Q: How can an antibody grip a surface where hydrophobic side chains lie among charged ones, many of them acidic? That is the problem at this site on a PIN domain nuclease from Opitutae.

The target is: MVLVDTSVWIDFLRQGNEKLKKLLEDGEVVTHPLVIGELHIGNISKRKQFIKLLDDLPAIRECSHTEVLYFIEERKLYGKGIGYFDAAILCSAIIFETPLWTLDKRLDSISEALTSRWR

The starting Fv is: VH: EVQLVQSGAEVKKPGESLKISCKGSGYKFTHSYIGWVRQMPGKGLEWMGIIYPNNSKTRYSPSFQGQVTISADKSITTAYLQWSSLKASDTAMYYCARQDLSKYYYALDLWGQGTLVTVSS VL: DIVMTQTPLSSPVTLGQPASISCRSSQSLRRIANYNFLSWLQQRPGQPPRLLIYEASKRFSGVPDRFSGSGAGTDFTLKISRVEAEDVGVYYCMQSLNGTYTFGGGTKVEIK

A: It has to cover the nonpolar patches without stranding nearby charges. All structures and outcomes here are computed predictions, with no experimental test behind them. Numbering is sequential along each chain; binder residues are marked VH or VL, and unmarked ones are the target's. Each trial is compared with the parent, the best design so far.

Q: What does VL Tyr35Ile do?

A: The tyrosine rests against Ile95 and Phe96. The variant ranks higher and becomes the parent. Isoleucine contacts Glu67 and Ile95, and VL Ile32 also reaches Ile95, so a smaller side chain may let the loop settle closer.

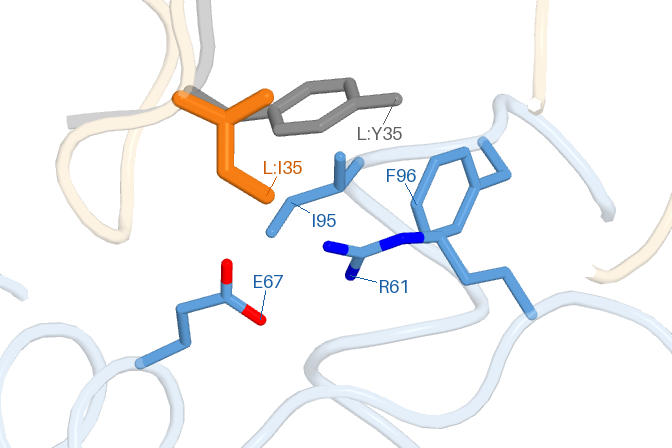
VL Tyr35Ile is shown with the old side chain gray, the new one orange, and target Arg61, Glu67, Ile95 and Phe96 blue. Throughout, dashed lines are the polar contacts of just the one model drawn; only those that persist from model to model count as bonds in the text.

Q: And VH Ser102Met?

A: This CDR-H3 serine grazes Ala59, Ile60 and Arg61. Methionine scores far below the parent and is dropped. No reliable pose emerges, so lack of room is only a guess.

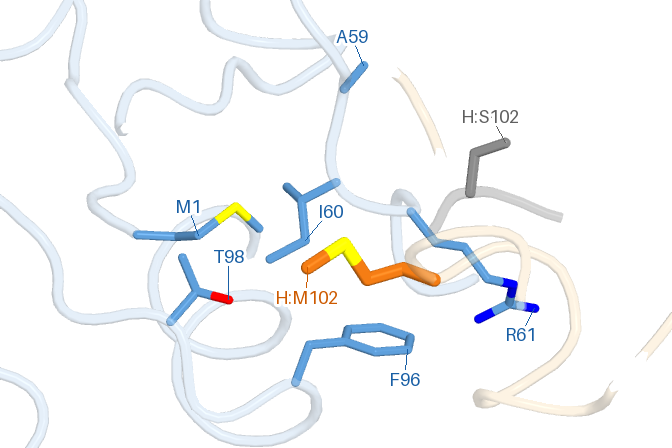
VH Ser102Met is shown with target Ala59, Ile60, Arg61 and Phe96.

Q: What about VH Asn54Gly?

A: The asparagine hydrogen-bonds to the Gly27 backbone. The variant ranks about level, and the parent stays. Glycine loses that bond, but VH Asn55 meets Gly27 and VH Lys28 pairs with Asp56, perhaps compensating.

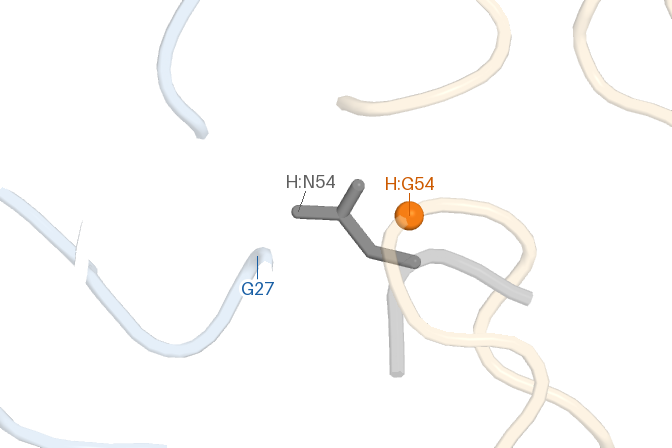
VH Asn54Gly is shown with target Gly27.

Q: How does VL Ile32Val fare?

A: The isoleucine lies against Phe71, Glu74, Arg75, Ile94 and Ile95. Valine scores about the same and is not kept. It retains Phe71 and Ile95, suggesting the other contacts add little.

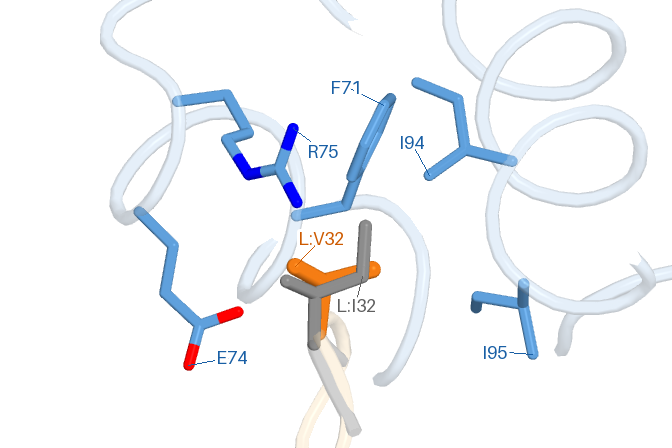
VL Ile32Val is shown with target Phe71, Glu74, Arg75, Ile94 and Ile95.

Q: And VH Tyr105Gly?

A: The ring leans on Phe96. Removing it is expected to enhance affinity greatly, and this becomes the parent. Glycine only brushes Arg61 and Phe96, while VH Leu101 gains contact with Met1. Less bulk or a more flexible backbone probably helps CDR-H3 seat itself.

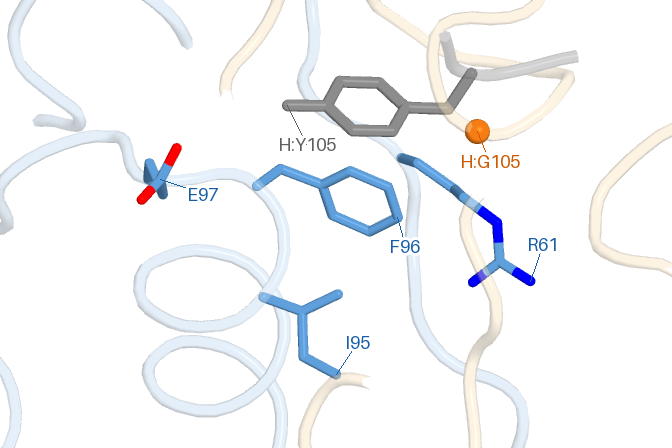
VH Tyr105Gly is shown with target Arg61, Ile95, Phe96 and Glu97.

Q: What does VH Thr30Val do?

A: The threonine hardly reaches Pro58. The ranking is essentially unchanged, so the parent stays. Valine is just as peripheral, although VH His31 gains a hydrogen bond to the Leu57 backbone.

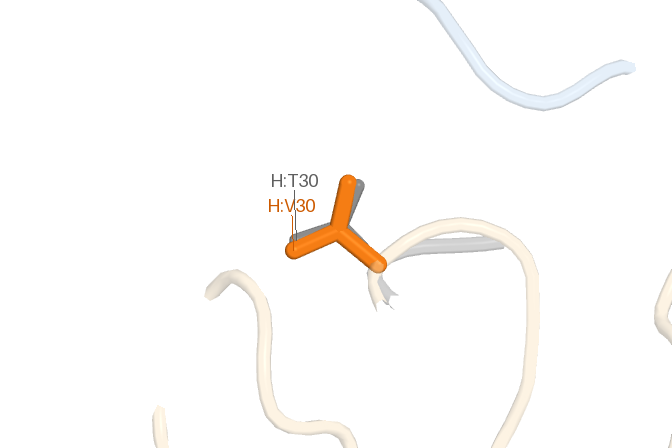
VH Thr30Val is shown with no target residue close enough to draw.

Q: And VH Asn54Leu?

A: The asparagine still bonds to the Gly27 backbone. Leucine is inferior by the score and is dropped. It touches Gly27, while VH Asn55 trades Glu28 for the Gly27 backbone. Since glycine also loses the asparagine's bond without penalty, leucine's bulk disturbing its neighbor is the likelier cause.

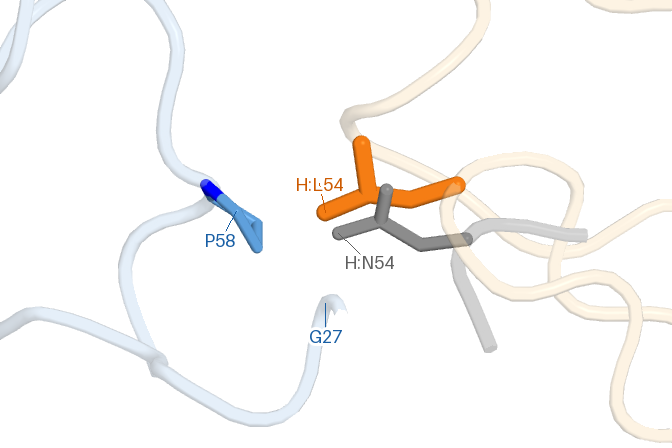
VH Asn54Leu is shown with target Gly27 and Pro58.

Q: What about VH Tyr106Leu?

A: The tyrosine touches Phe96 and hydrogen-bonds to its backbone. Leucine ranks about level and is not adopted. It keeps only the packing, so the bond seems dispensable.

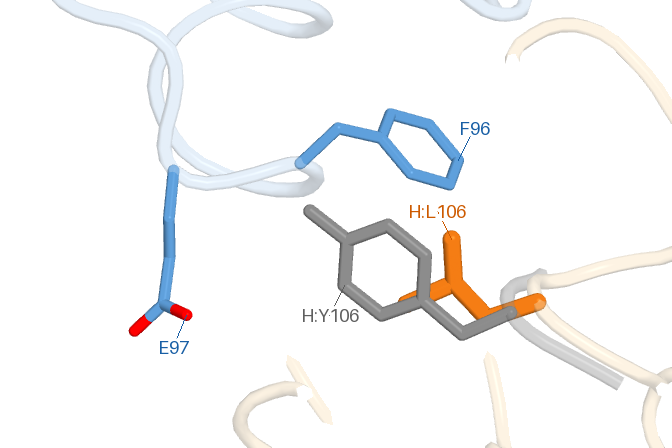
VH Tyr106Leu is shown with target Phe96 and Glu97.

Q: How does VH Ser102Gly fare?

A: In this parent, the serine shares a backbone hydrogen bond with Ala59. Glycine scores about the same, so serine stays. Glycine skims Arg61 and Phe96, and VH Leu101 loses its backbone bond to Arg61. Given the methionine result, smallness may matter more here than particular bonds.

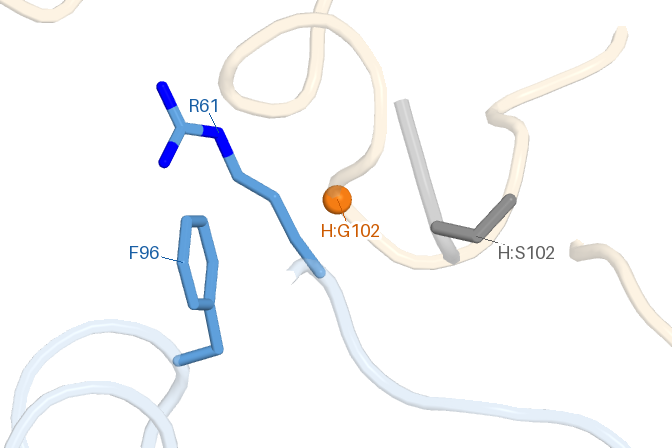
VH Ser102Gly is shown with target Arg61 and Phe96, the old binder overlaid on the new pose.

Q: And VL Arg31Leu + Ala33Phe + Asn34Asp?

A: The arginine forms a salt bridge with Glu97 and bonds to the Ile95 backbone. The alanine touches Glu67 and bonds through its backbone to Glu74, and the asparagine meets Tyr70. This trial ranks far lower and is discarded. Its pose is too uncertain to read. A lost salt bridge, added bulk or another acid near an acidic surface could each contribute.

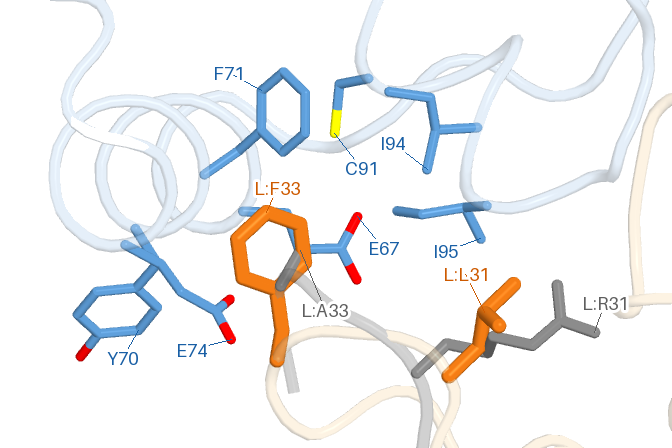
VL Arg31Leu + Ala33Phe is shown with target Glu67, Tyr70, Glu74 and Ile95.

Q: What does VH Tyr106Met do?

A: The tyrosine holds Phe96 by packing and a hydrogen bond. Predicted affinity is about unchanged, and the parent stays. Like leucine, methionine preserves the packing, which apparently suffices.

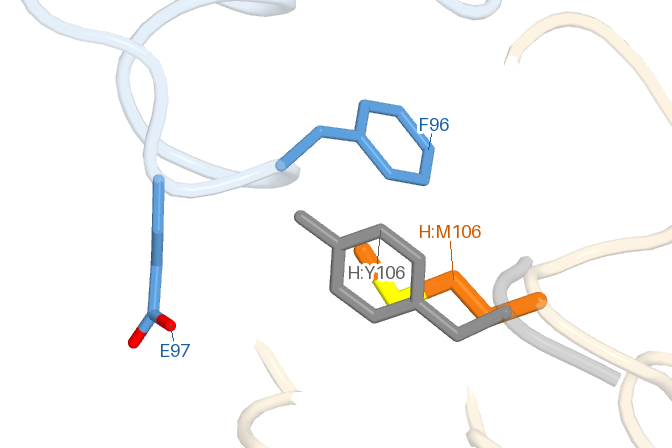
VH Tyr106Met is shown with target Phe96 and Glu97.

Q: And VH Tyr33Phe?

A: The tyrosine sits against Met1. Phenylalanine ranks about level and is not kept. It makes the same contact, so the hydroxyl seems unimportant.

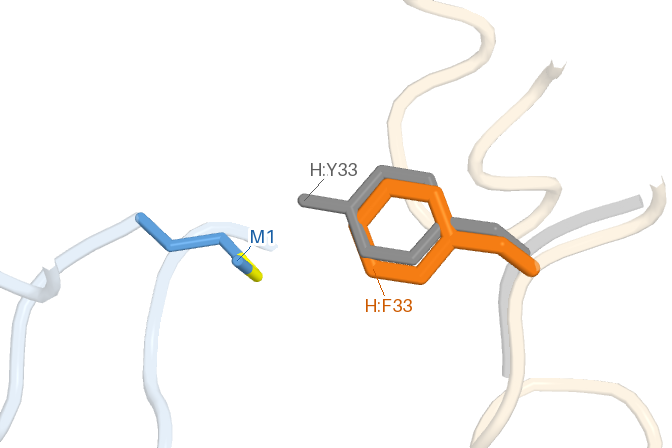
VH Tyr33Phe is shown with target Met1.

Q: What about VH Tyr52Gln + VL Ile32Asp + VL Asn34Arg?

A: The tyrosine touches Met1, the isoleucine Phe71, Glu74, Arg75 and Ile95, and the asparagine Tyr70. The combination is superior by the score and becomes the parent. Aspartate keeps Phe71 and Ile95 and forms a salt bridge with Arg75, despite nearby Glu74. Arginine lies against Tyr70, while glutamine, VH Tyr33 and VH Leu101 lose their packing with Met1. The new charge pair may help, but no single change can be credited.

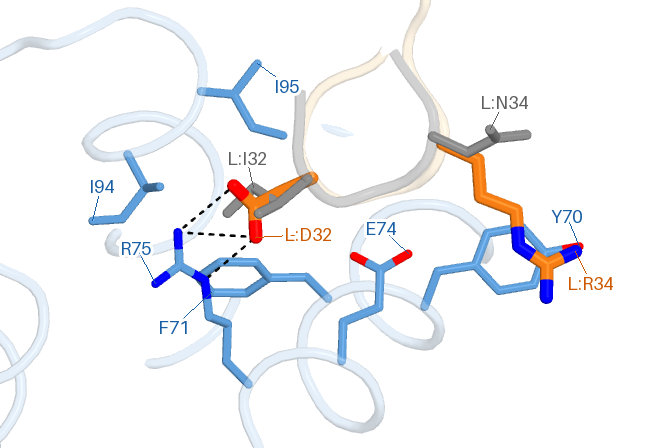
VL Ile32Asp + Asn34Arg is shown with target Tyr70, Phe71, Glu74, Arg75 and Ile95.

Q: And VH Thr30Leu + VH Leu101Tyr + VL Ala33Tyr?

A: The threonine grazes Pro58; the leucine contacts Pro58 and shares a backbone bond with Arg61; the alanine engages Glu67 and Glu74. The variant scores far below the parent and is dropped. VH Leu30 stays peripheral, VH Tyr101 shifts to target Val30 and Ile60, and VL Tyr33 shifts to Ile95. Both backbone bonds vanish, suggesting that the rings displace their loops, though the effects cannot be separated.

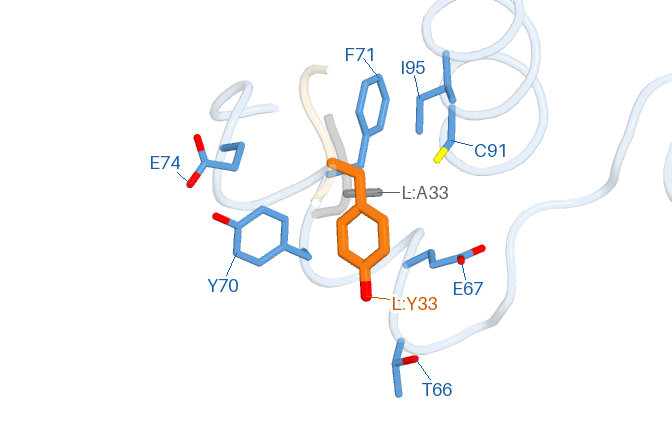
VL Ala33Tyr is shown with target Glu67, Tyr70, Glu74 and Ile95.

Q: How does VH His31Lys + VH Lys57Arg + VL Glu55Tyr fare?

A: The histidine bonds to the Asp56 and Leu57 backbones and touches Pro58. The lysine pairs with Glu28, and the glutamate with Arg61. Together the changes are expected to reduce affinity, so the parent stays. VH Lys31 pairs with Asp55, VH Arg57 keeps Glu28, and VL Tyr55 hydrogen-bonds to Arg61. The cost may lie in losing the histidine's bonds, the Arg61 salt bridge, or another between VL Lys58 and Glu67.

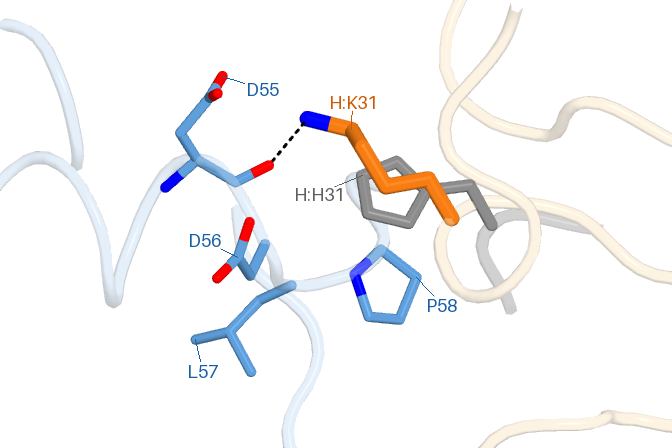
VH His31Lys is shown with target Asp55, Asp56, Leu57 and Pro58.

Q: And VH Tyr33Phe on this parent?

A: The tyrosine now scarcely reaches Met1. The variant scores about the same and is not adopted. Phenylalanine also only brushes Met1, consistent with a minor role.

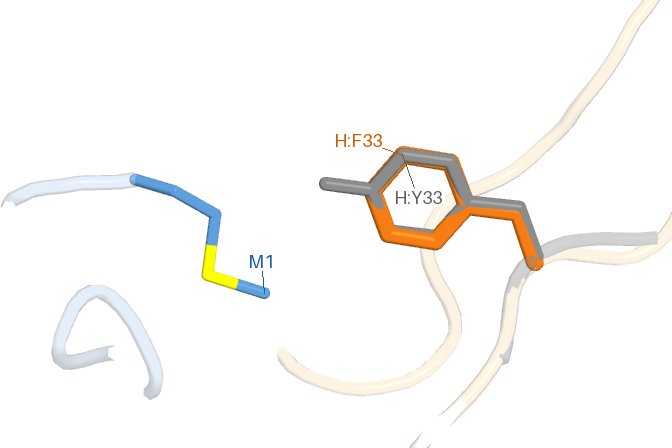
VH Tyr33Phe is shown with target Met1.

Q: Which design ranks highest overall?

A: The one carrying VH Tyr52Gln + VH Tyr105Gly + VL Ile32Asp + VL Asn34Arg + VL Tyr35Ile. It ranks far above the start, with a confidently predicted interface.

Its sequence is: VH: EVQLVQSGAEVKKPGESLKISCKGSGYKFTHSYIGWVRQMPGKGLEWMGIIQPNNSKTRYSPSFQGQVTISADKSITTAYLQWSSLKASDTAMYYCARQDLSKYGYALDLWGQGTLVTVSS VL: DIVMTQTPLSSPVTLGQPASISCRSSQSLRRDARINFLSWLQQRPGQPPRLLIYEASKRFSGVPDRFSGSGAGTDFTLKISRVEAEDVGVYYCMQSLNGTYTFGGGTKVEIK

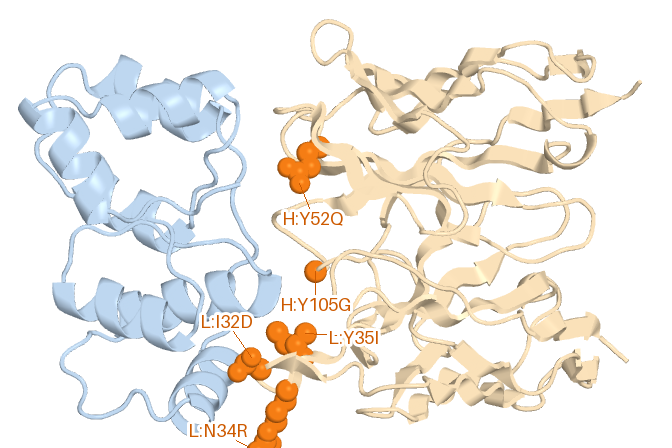
The final complex is shown with the target pale blue, the binder pale orange, and side chains differing from the start as orange spheres.

Q: What does this target want from a binder?

A: The predictions favor compact side chains where loops meet the surface: glycine at VH 105, serine or glycine at VH 102, isoleucine over tyrosine at VL 35, and probably alanine at VL 33. VL Ile35, VL Phe37 and a tyrosine, leucine or methionine at VH 106 cover the patch at Ile95 and Phe96. VH His31 and VH Leu101 hydrogen-bond to the target backbone.

Around these, the favored design matches charges: VL Arg31 with Glu97, VL Asp32 with Arg75, VL Glu55 with Arg61, VL Lys58 with Glu67, and VH Lys57 with Glu28. The predictions disfavor methionine at VH 102 and leucine at VH 54. Aromatic rings at VL 33 or VH 101 and broken salt bridges also look risky, though that evidence comes only from combined changes.